User: The target is an antibiotic biosynthesis monooxygenase family protein from Nocardiopsis.

Target sequence: MLTLIITFTVTGDPDAFVEAQSAVIAHASGFPGFGGSQLHRSLTDPNTYVEVVEWADADAHRAAVADPDFRLRLGEMARHVTASSDRFEPIGAH

Starting minibinder: MSLEEEIERELKKDEKYLQSEQGIFKIAAIVLRYIEKNGGLSKEEIKEIFEKADKAYERALKAAESR

In silico complex, binder last:
Amino acid sequence: MLTLIITFTVTGDPDAFVEAQSAVIAHASGFPGFGGSQLHRSLTDPNTYVEVVEWADADAHRAAVADPDFRLRLGEMARHVTASSDRFEPIGAH
Amino acid sequence: MSLEEEIERELKKDEKYLQSEQGIFKIAAIVLRYIEKNGGLSKEEIKEIFEKADKAYERALKAAESR
Repeated sequence: MLTLIITFTVTGDPDAFVEAQSAVIAHASGFPGFGGSQLHRSLTDPNTYVEVVEWADADAHRAAVADPDFRLRLGEMARHVTASSDRFEPIGAH
Repeated sequence: MSLEEEIERELKKDEKYLQSEQGIFKIAAIVLRYIEKNGGLSKEEIKEIFEKADKAYERALKAAESR
């Protein structure tokens, strides 16, 4: 299991970002190995969002981000934000 | 300025792009802007543009690792 945790800082309209992010996730859900996503909004900073995304493994994620249509949707979302992220693996047995 | 030069310029601004998912988003945004400027590109042409962008990204990453 590959977990992506992405911090978004909205540079424009937060509603436009959320709509664009929703479209990215809808497109991502059609790829093999997509494990779901949860978008979180900061309770203290209205421009900060955190997304937790699950992929079956790194190969599944790499295949999805290589797709030109998916990459165009990522580009559209990126117009609204700056982002930082890292890749994680689950730990713990719960 | 060529697509490759634009990508390399942007990656030099912040090395974090080179080693994070931010690089993927930044490349996608640059390519989207390039495609919009050129209008009417075929799916094959768009795929080729992303391949060029990927090569530019890999060159920039390799150069940064050598520093």

Model: All structures and binding effects here are predicted, not measured, and may be mistaken.

User: Binder D54, in helix 3, forms a salt bridge with target R71. What does D54->G do?

Model: It is predicted to be deleterious, so the starting design remains the current lead. The mutant has no reliable bound structure, but glycine cannot form the salt bridge, and its flexibility may also weaken the helix.

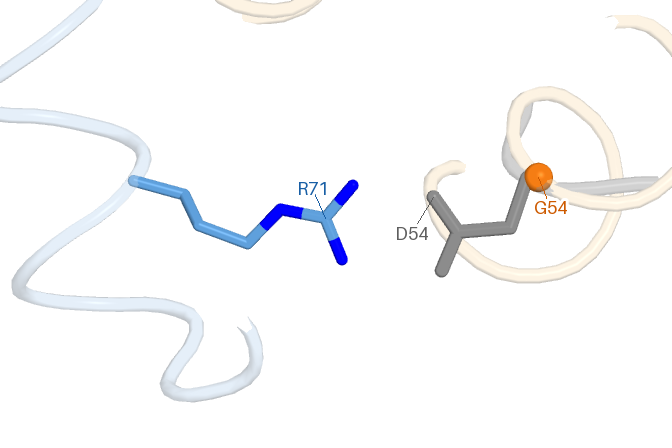
D54->G is overlaid on the earlier pose, with the old residue in gray, the new one in orange and target R71 in blue. Throughout, dashed lines are the polar contacts of just the one model drawn; the text follows the consensus of the predictions, so the two can differ.

User: What about F25->V in helix 2? The phenylalanine rests against target I6, L74, M77 and A83.

Model: That is a predicted loss, and the binder's placement becomes uncertain. Valine is probably too short to cover this hydrophobic patch, which spans target strands and a helix.

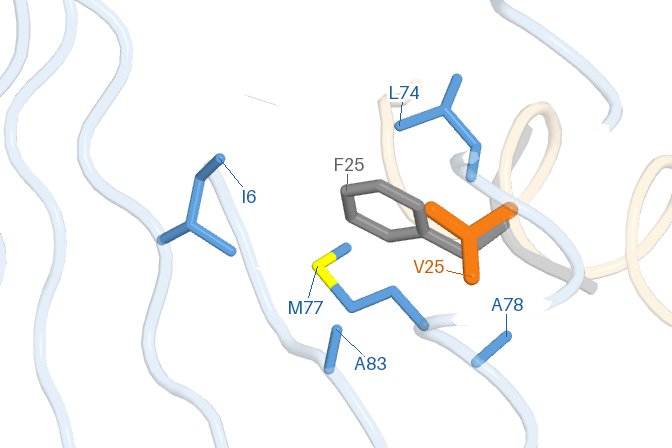
F25->V is shown with target I6, L74, M77, A78 and A83.

User: Binder E21, also in helix 2, touches target H61 and pairs with target R87. How does E21->D fare?

Model: It is predicted to be neutral and is not kept. Aspartate leaves target H61 but lies against R87 and retains that salt bridge, which may be why shortening is tolerated.

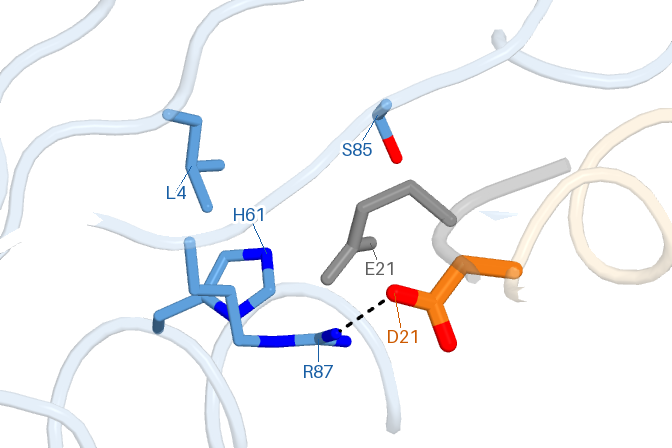
E21->D is shown with target L4, H61, S85 and R87.

User: Next door, binder Q22 sits against target S84. What happens with Q22->A?

Model: A large predicted gain makes this mutant the current lead. Alanine only grazes target A83, S84 and S85, while binder E21 now reaches target I6. A smaller side chain probably lets helix 2 settle closer to the target's strands.

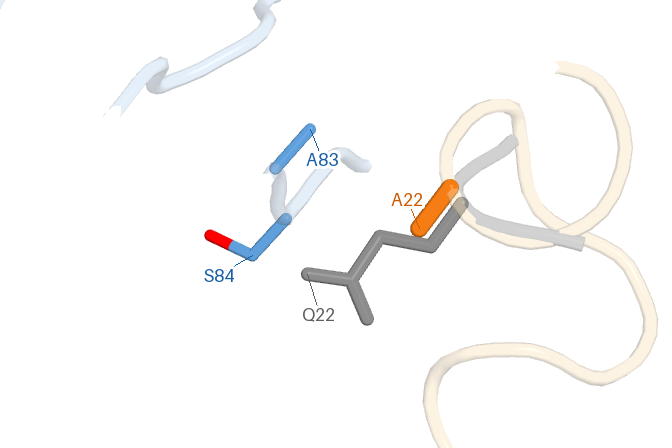
Q22->A appears beside target A83 and S84.

User: And I24->E, where the helix 2 isoleucine contacts target V65?

Model: The mutation is predicted to be deleterious. Glutamate hardly meets target V65, and binder E21 loses target I6. A charged group is likely a poor partner for the nonpolar valine.

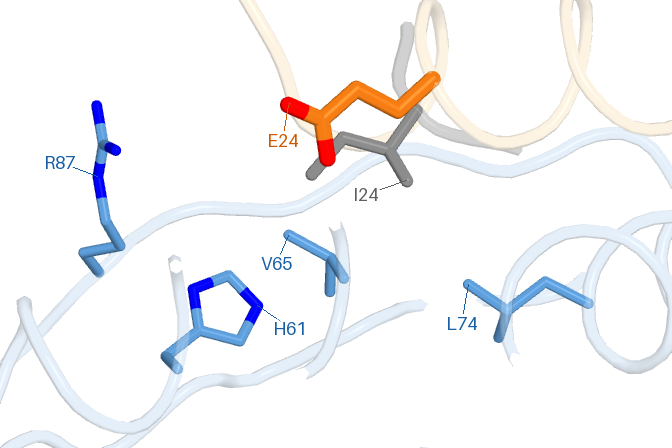
I24->E is shown with target H61, V65, L74 and R87.

User: Consider K16->Y + L32->M. Binder K16, in a loop, brushes target A83 and S84, while binder L32, in helix 2, lies against target G75, E76 and R79.

Model: The pair is predicted to be strongly deleterious. No dependable bound arrangement emerges, so contacts cannot explain the result, and either mutation could be responsible.

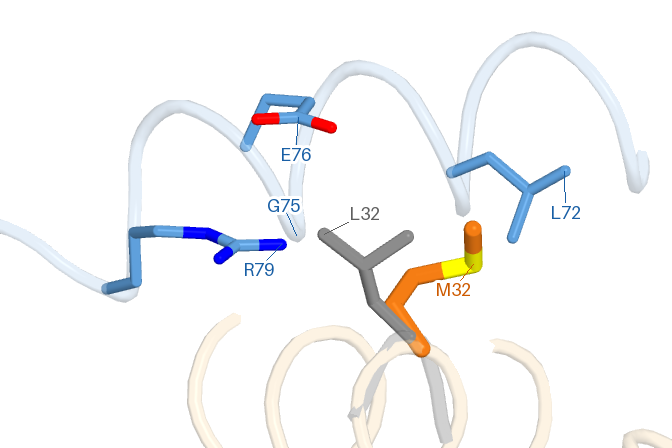
L32->M is overlaid on the earlier pose near target L72, G75, E76 and R79.

User: What about A29->M + F50->W? The helix 2 alanine touches target A78, and the helix 3 phenylalanine meets target P68, R71 and L72.

Model: This gives a large predicted loss, with no clear placement on the target. Both side chains grow, so crowding is plausible, though their effects cannot be separated.

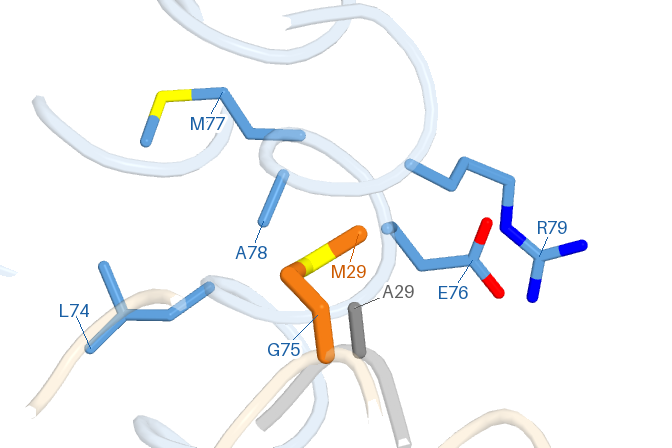
A29->M is overlaid on the earlier pose beside target residues L74 through R79.

User: In helix 2, binder I35 grazes target L72, and binder E36 pairs with target R79 while sitting near the like-charged target E76. What does I35->E + E36->H do?

Model: It is predicted to be strongly deleterious. The new glutamate finds no lasting target contact, and the histidine only brushes target E76. Losing the salt bridge may outweigh any relief of repulsion, or a charge at position 35 may disturb the binder's own packing.

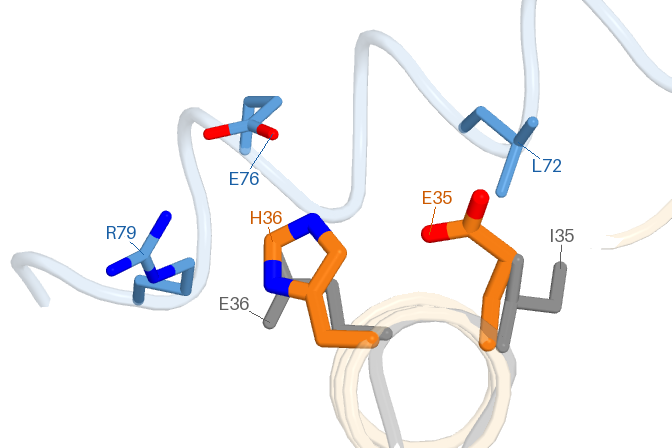
I35->E + E36->H is shown with target L72, E76 and R79.

User: How does A29->R fare, replacing the alanine against target A78?

Model: The result is a predicted loss, even though arginine contacts both target A78 and R79. One possible cost is placing a positive charge near target R79 and the binder's own R33, a helical turn away.

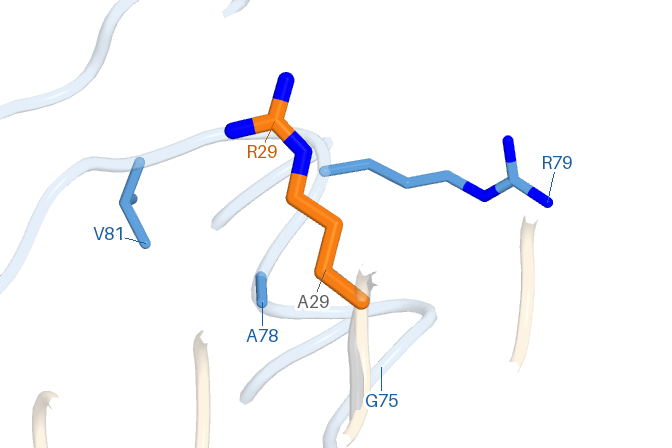
A29->R is shown with target G75, A78, R79 and V81.

User: And A28->Q + E36->Y? Binder A28, in helix 2, rests on target L74, and binder E36 has its salt bridge to target R79.

Model: Together they are predicted to be strongly deleterious, and the bound structure is uncertain. Glutamine may not fit the alanine's space, and tyrosine cannot keep the salt bridge, but neither is tested alone.

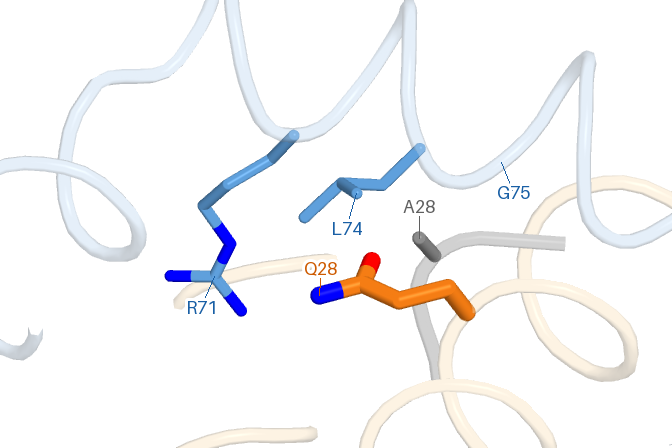
A28->Q appears with target R71, L74 and G75.

User: What about A29->R + R33->E? The alanine touches target A78, while binder R33, in the same helix, has no consistent target partner.

Model: This pair is predicted to be beneficial and joins Q22->A in the current lead. Binder R29 lies against target A78 and R79 and now hydrogen bonds to the A78 backbone, while binder E33 just brushes target R79. Since A29->R alone is a predicted loss, R33->E makes the difference here, perhaps by replacing a repelling neighbor with one that steadies the new arginine. Its effect without R29 is unknown.

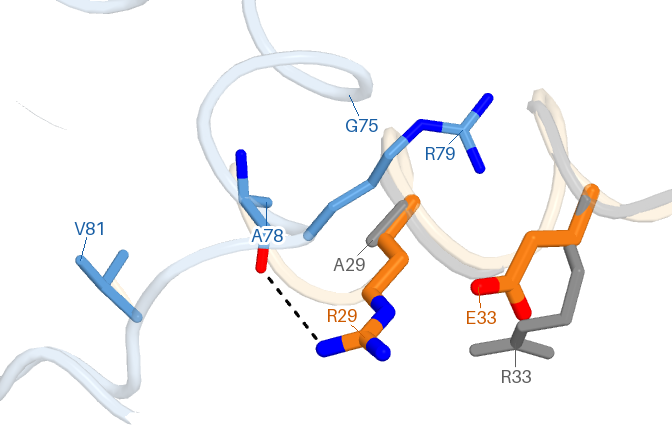
A29->R + R33->E is shown with target G75, A78, R79 and V81.

User: Binder E21 now contacts target L4, I6 and S85, with a hydrogen bond to H61, a backbone hydrogen bond to S85 and a salt bridge to R87. Binder I46, in helix 3, grazes target L72. What does E21->Q + I46->V do?

Model: A large predicted loss follows. Glutamine keeps both hydrogen bonds and the contacts with target L4 and I6, but loses the salt bridge and the packing against S85. Valine rests on target L72, and binder A22 gains contacts along target A83 to S85. The missing charge may outweigh these additions, though this pair cannot establish that.

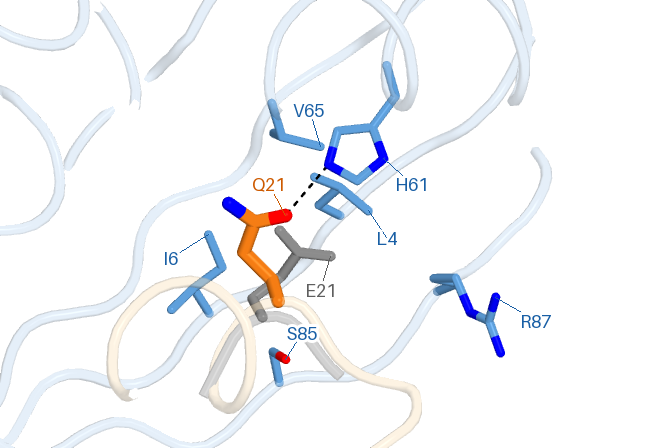
E21->Q is shown with target L4, I6, H61, V65, S85 and R87.

User: How about K16->A + I24->K? The loop lysine skims target A83, and the isoleucine sits against target V65.

Model: The mutant is predicted to be strongly deleterious. Neither new residue holds a target contact, and binder E21 leans on target R87 while losing L4, I6 and its hydrogen bond to H61. As with I24->E, a charge at position 24 may unsettle this region, although K16->A could contribute.

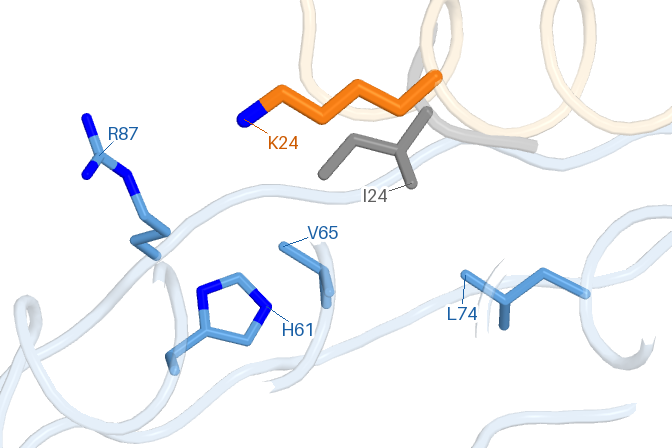
I24->K appears with target H61, V65, L74 and R87.

User: What happens with I35->V, given the isoleucine's marginal contact with target L72?

Model: It is a predicted gain and is carried into the current lead. Valine has no persistent target contact, but binder L32 now reaches target L72. Trimming the side chain while keeping it nonpolar may let that nearby leucine fit better.

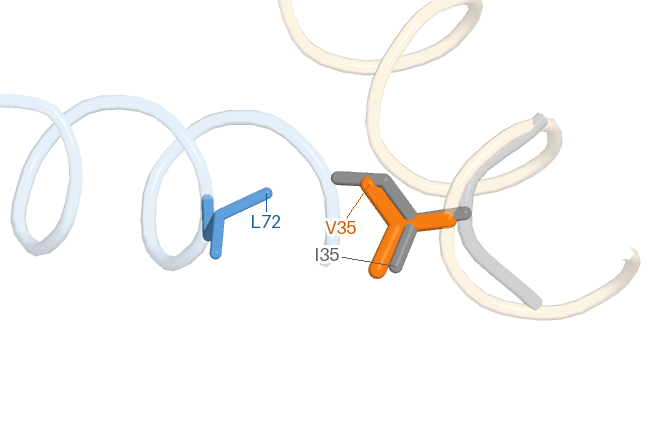
I35->V is shown near target L72.

User: What does E21->Q do alone? The glutamate still engages target L4, I6, H61, S85 and R87.

Model: It is predicted to be strongly deleterious. Glutamine retains target I6 and the hydrogen bonds to H61 and S85, but loses the R87 salt bridge and packing with L4 and S85. Binder R29 also loses its hydrogen bond to target A78. Glutamine is about the size of glutamate, and aspartate is tolerated in the starting design, so negative charge is probably the key property.

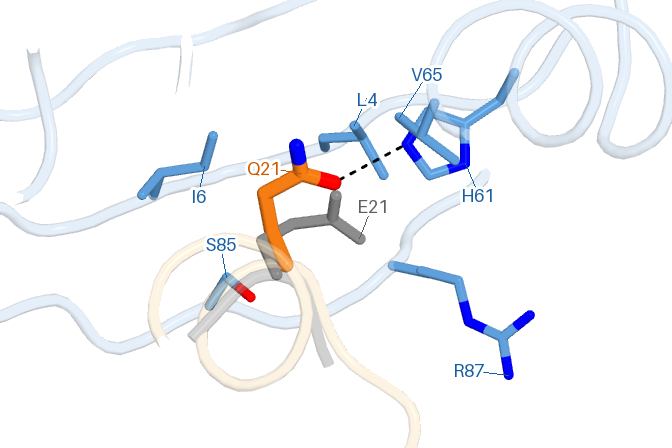
E21->Q appears among target L4, I6, H61, V65, S85 and R87.

User: And L11->V? This helix 1 leucine has no regular contact with the target.

Model: The mutation brings a predicted loss. Valine also stays off the target, while binder Y17 gains contact with target S84 and binder R29 loses its bond to the target A78 backbone. The effect seems indirect, perhaps because valine suits helices less well or alters the binder's internal packing.

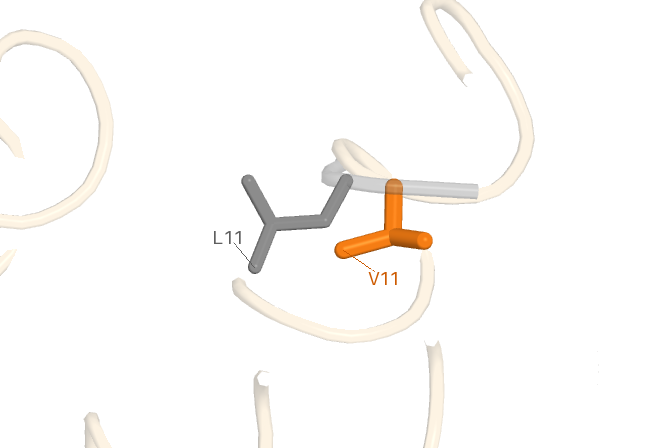
L11->V is shown with no target residue close enough to draw.

User: Consider K13->A + L32->Y. The helix 1 lysine has no stable target partner, and the leucine meets target L72, G75, E76 and R79.

Model: This combination is predicted to be deleterious. Alanine remains uninvolved, tyrosine keeps the leucine's partners, and binder V35 reaches target L72. However, binder R29 loses its hydrogen bond, and binder E36 parts from target E76 and loses its salt bridge to R79. The larger ring may displace these neighbors, though its effect is not isolated.

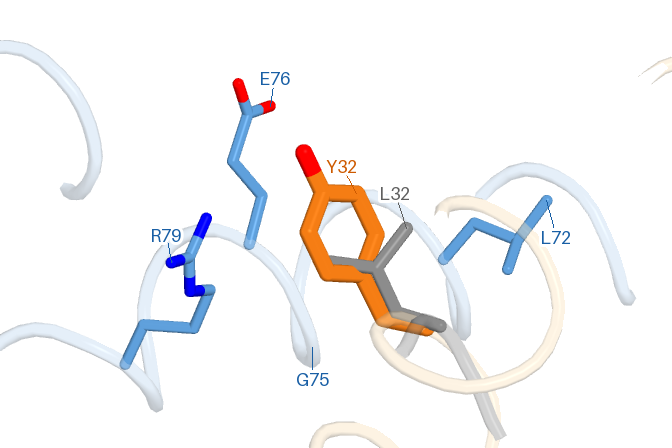
L32->Y is shown with target L72, G75, E76 and R79.

User: What about E5->D, at another helix 1 position without a lasting target contact?

Model: It is predicted to be neutral, leaving the current lead unchanged. Aspartate does not engage the target either, and keeping the same charge away from the interface probably disturbs little.

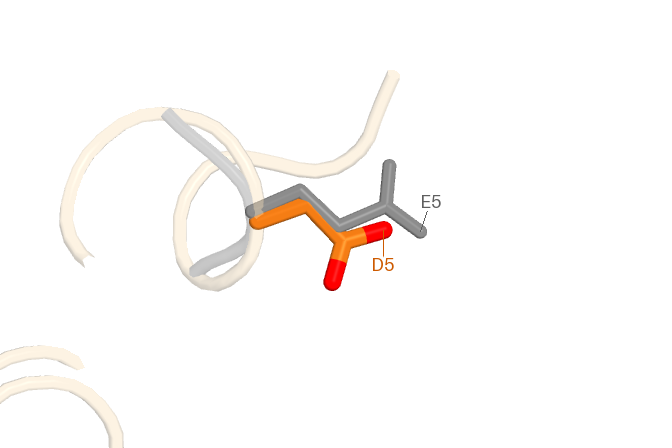
E5->D is shown with no target residue near enough to include.

User: How does E21->N fare, replacing the glutamate that meets target L4, I6, H61, S85 and R87?

Model: It produces a large predicted loss. Asparagine keeps only the backbone hydrogen bond to target S85. Binder S20 and A22 gain contacts along that strand, but binder F25 loses target F8 and L74, and binder R29 loses its hydrogen bond. Without the negative charge, helix 2 probably shifts to a poorer fit.

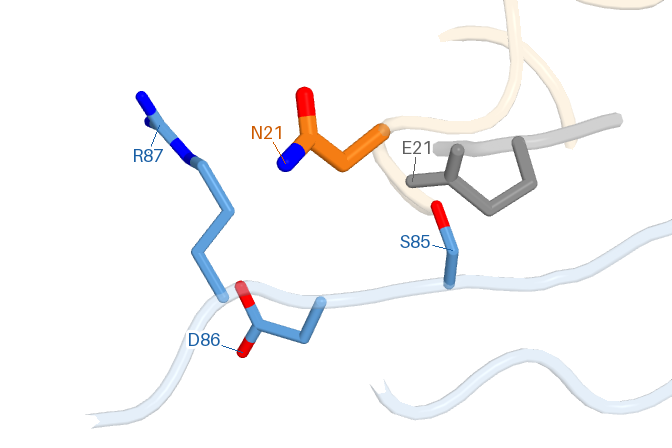
E21->N is shown with target S85, D86 and R87, with the old binder overlaid on the new pose.

User: Which design is best overall?

Model: The mutant carrying Q22->A + A29->R + R33->E + I35->V is a large predicted gain over the start, with a confidently modelled interface.

Final sequence: MSLEEEIERELKKDEKYLQSEAGIFKIARIVLEYVEKNGGLSKEEIKEIFEKADKAYERALKAAESR

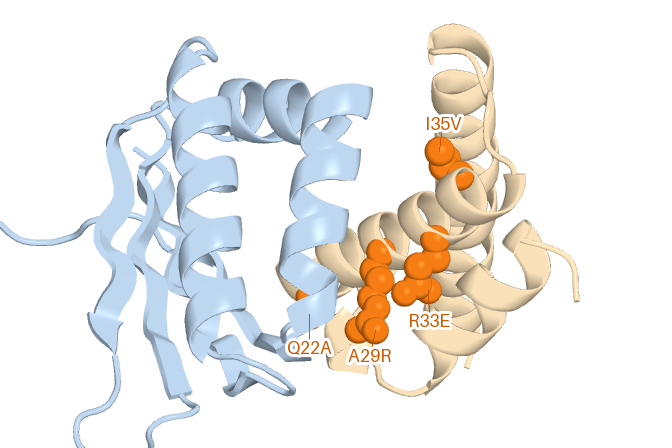
The whole final complex shows the target in pale blue and the binder in pale orange, with side chains that differ from the start as orange spheres.

User: What does this target want from a binder?

Model: The predictions favor an interface built mainly on helix 2. Binder position 21 needs an acidic side chain facing target R87, and the neutral amides are large predicted losses. Nearby, nonpolar binder I24 covers target V65, and aromatic binder F25 spans target I6, F8, L74, M77 and A83. Alanine is favored at binder position 22, beside the target strand, and is retained at 28, against target L74.

Farther along, binder R29 bonds to the target A78 backbone and is favored when accompanied by binder E33. Binder L32 fits against the target helix, apparently helped by a small nonpolar residue at 35, and binder E36 pairs with target R79. In helix 3, binder I46, K47 and F50 together cover target P68, R71 and L72, while binder K43 and D54 form salt bridges with target D69 and R71, respectively.

The predictions argue against a charge at binder position 24, valine at 11 or 25, and glycine at 54. Added bulk at 28, 32 or 50 and replacement of E36 also look unfavorable, though that evidence comes only from paired mutations. Extra contacts do not ensure a predicted gain, especially when a salt bridge or hydrogen bond is lost in exchange.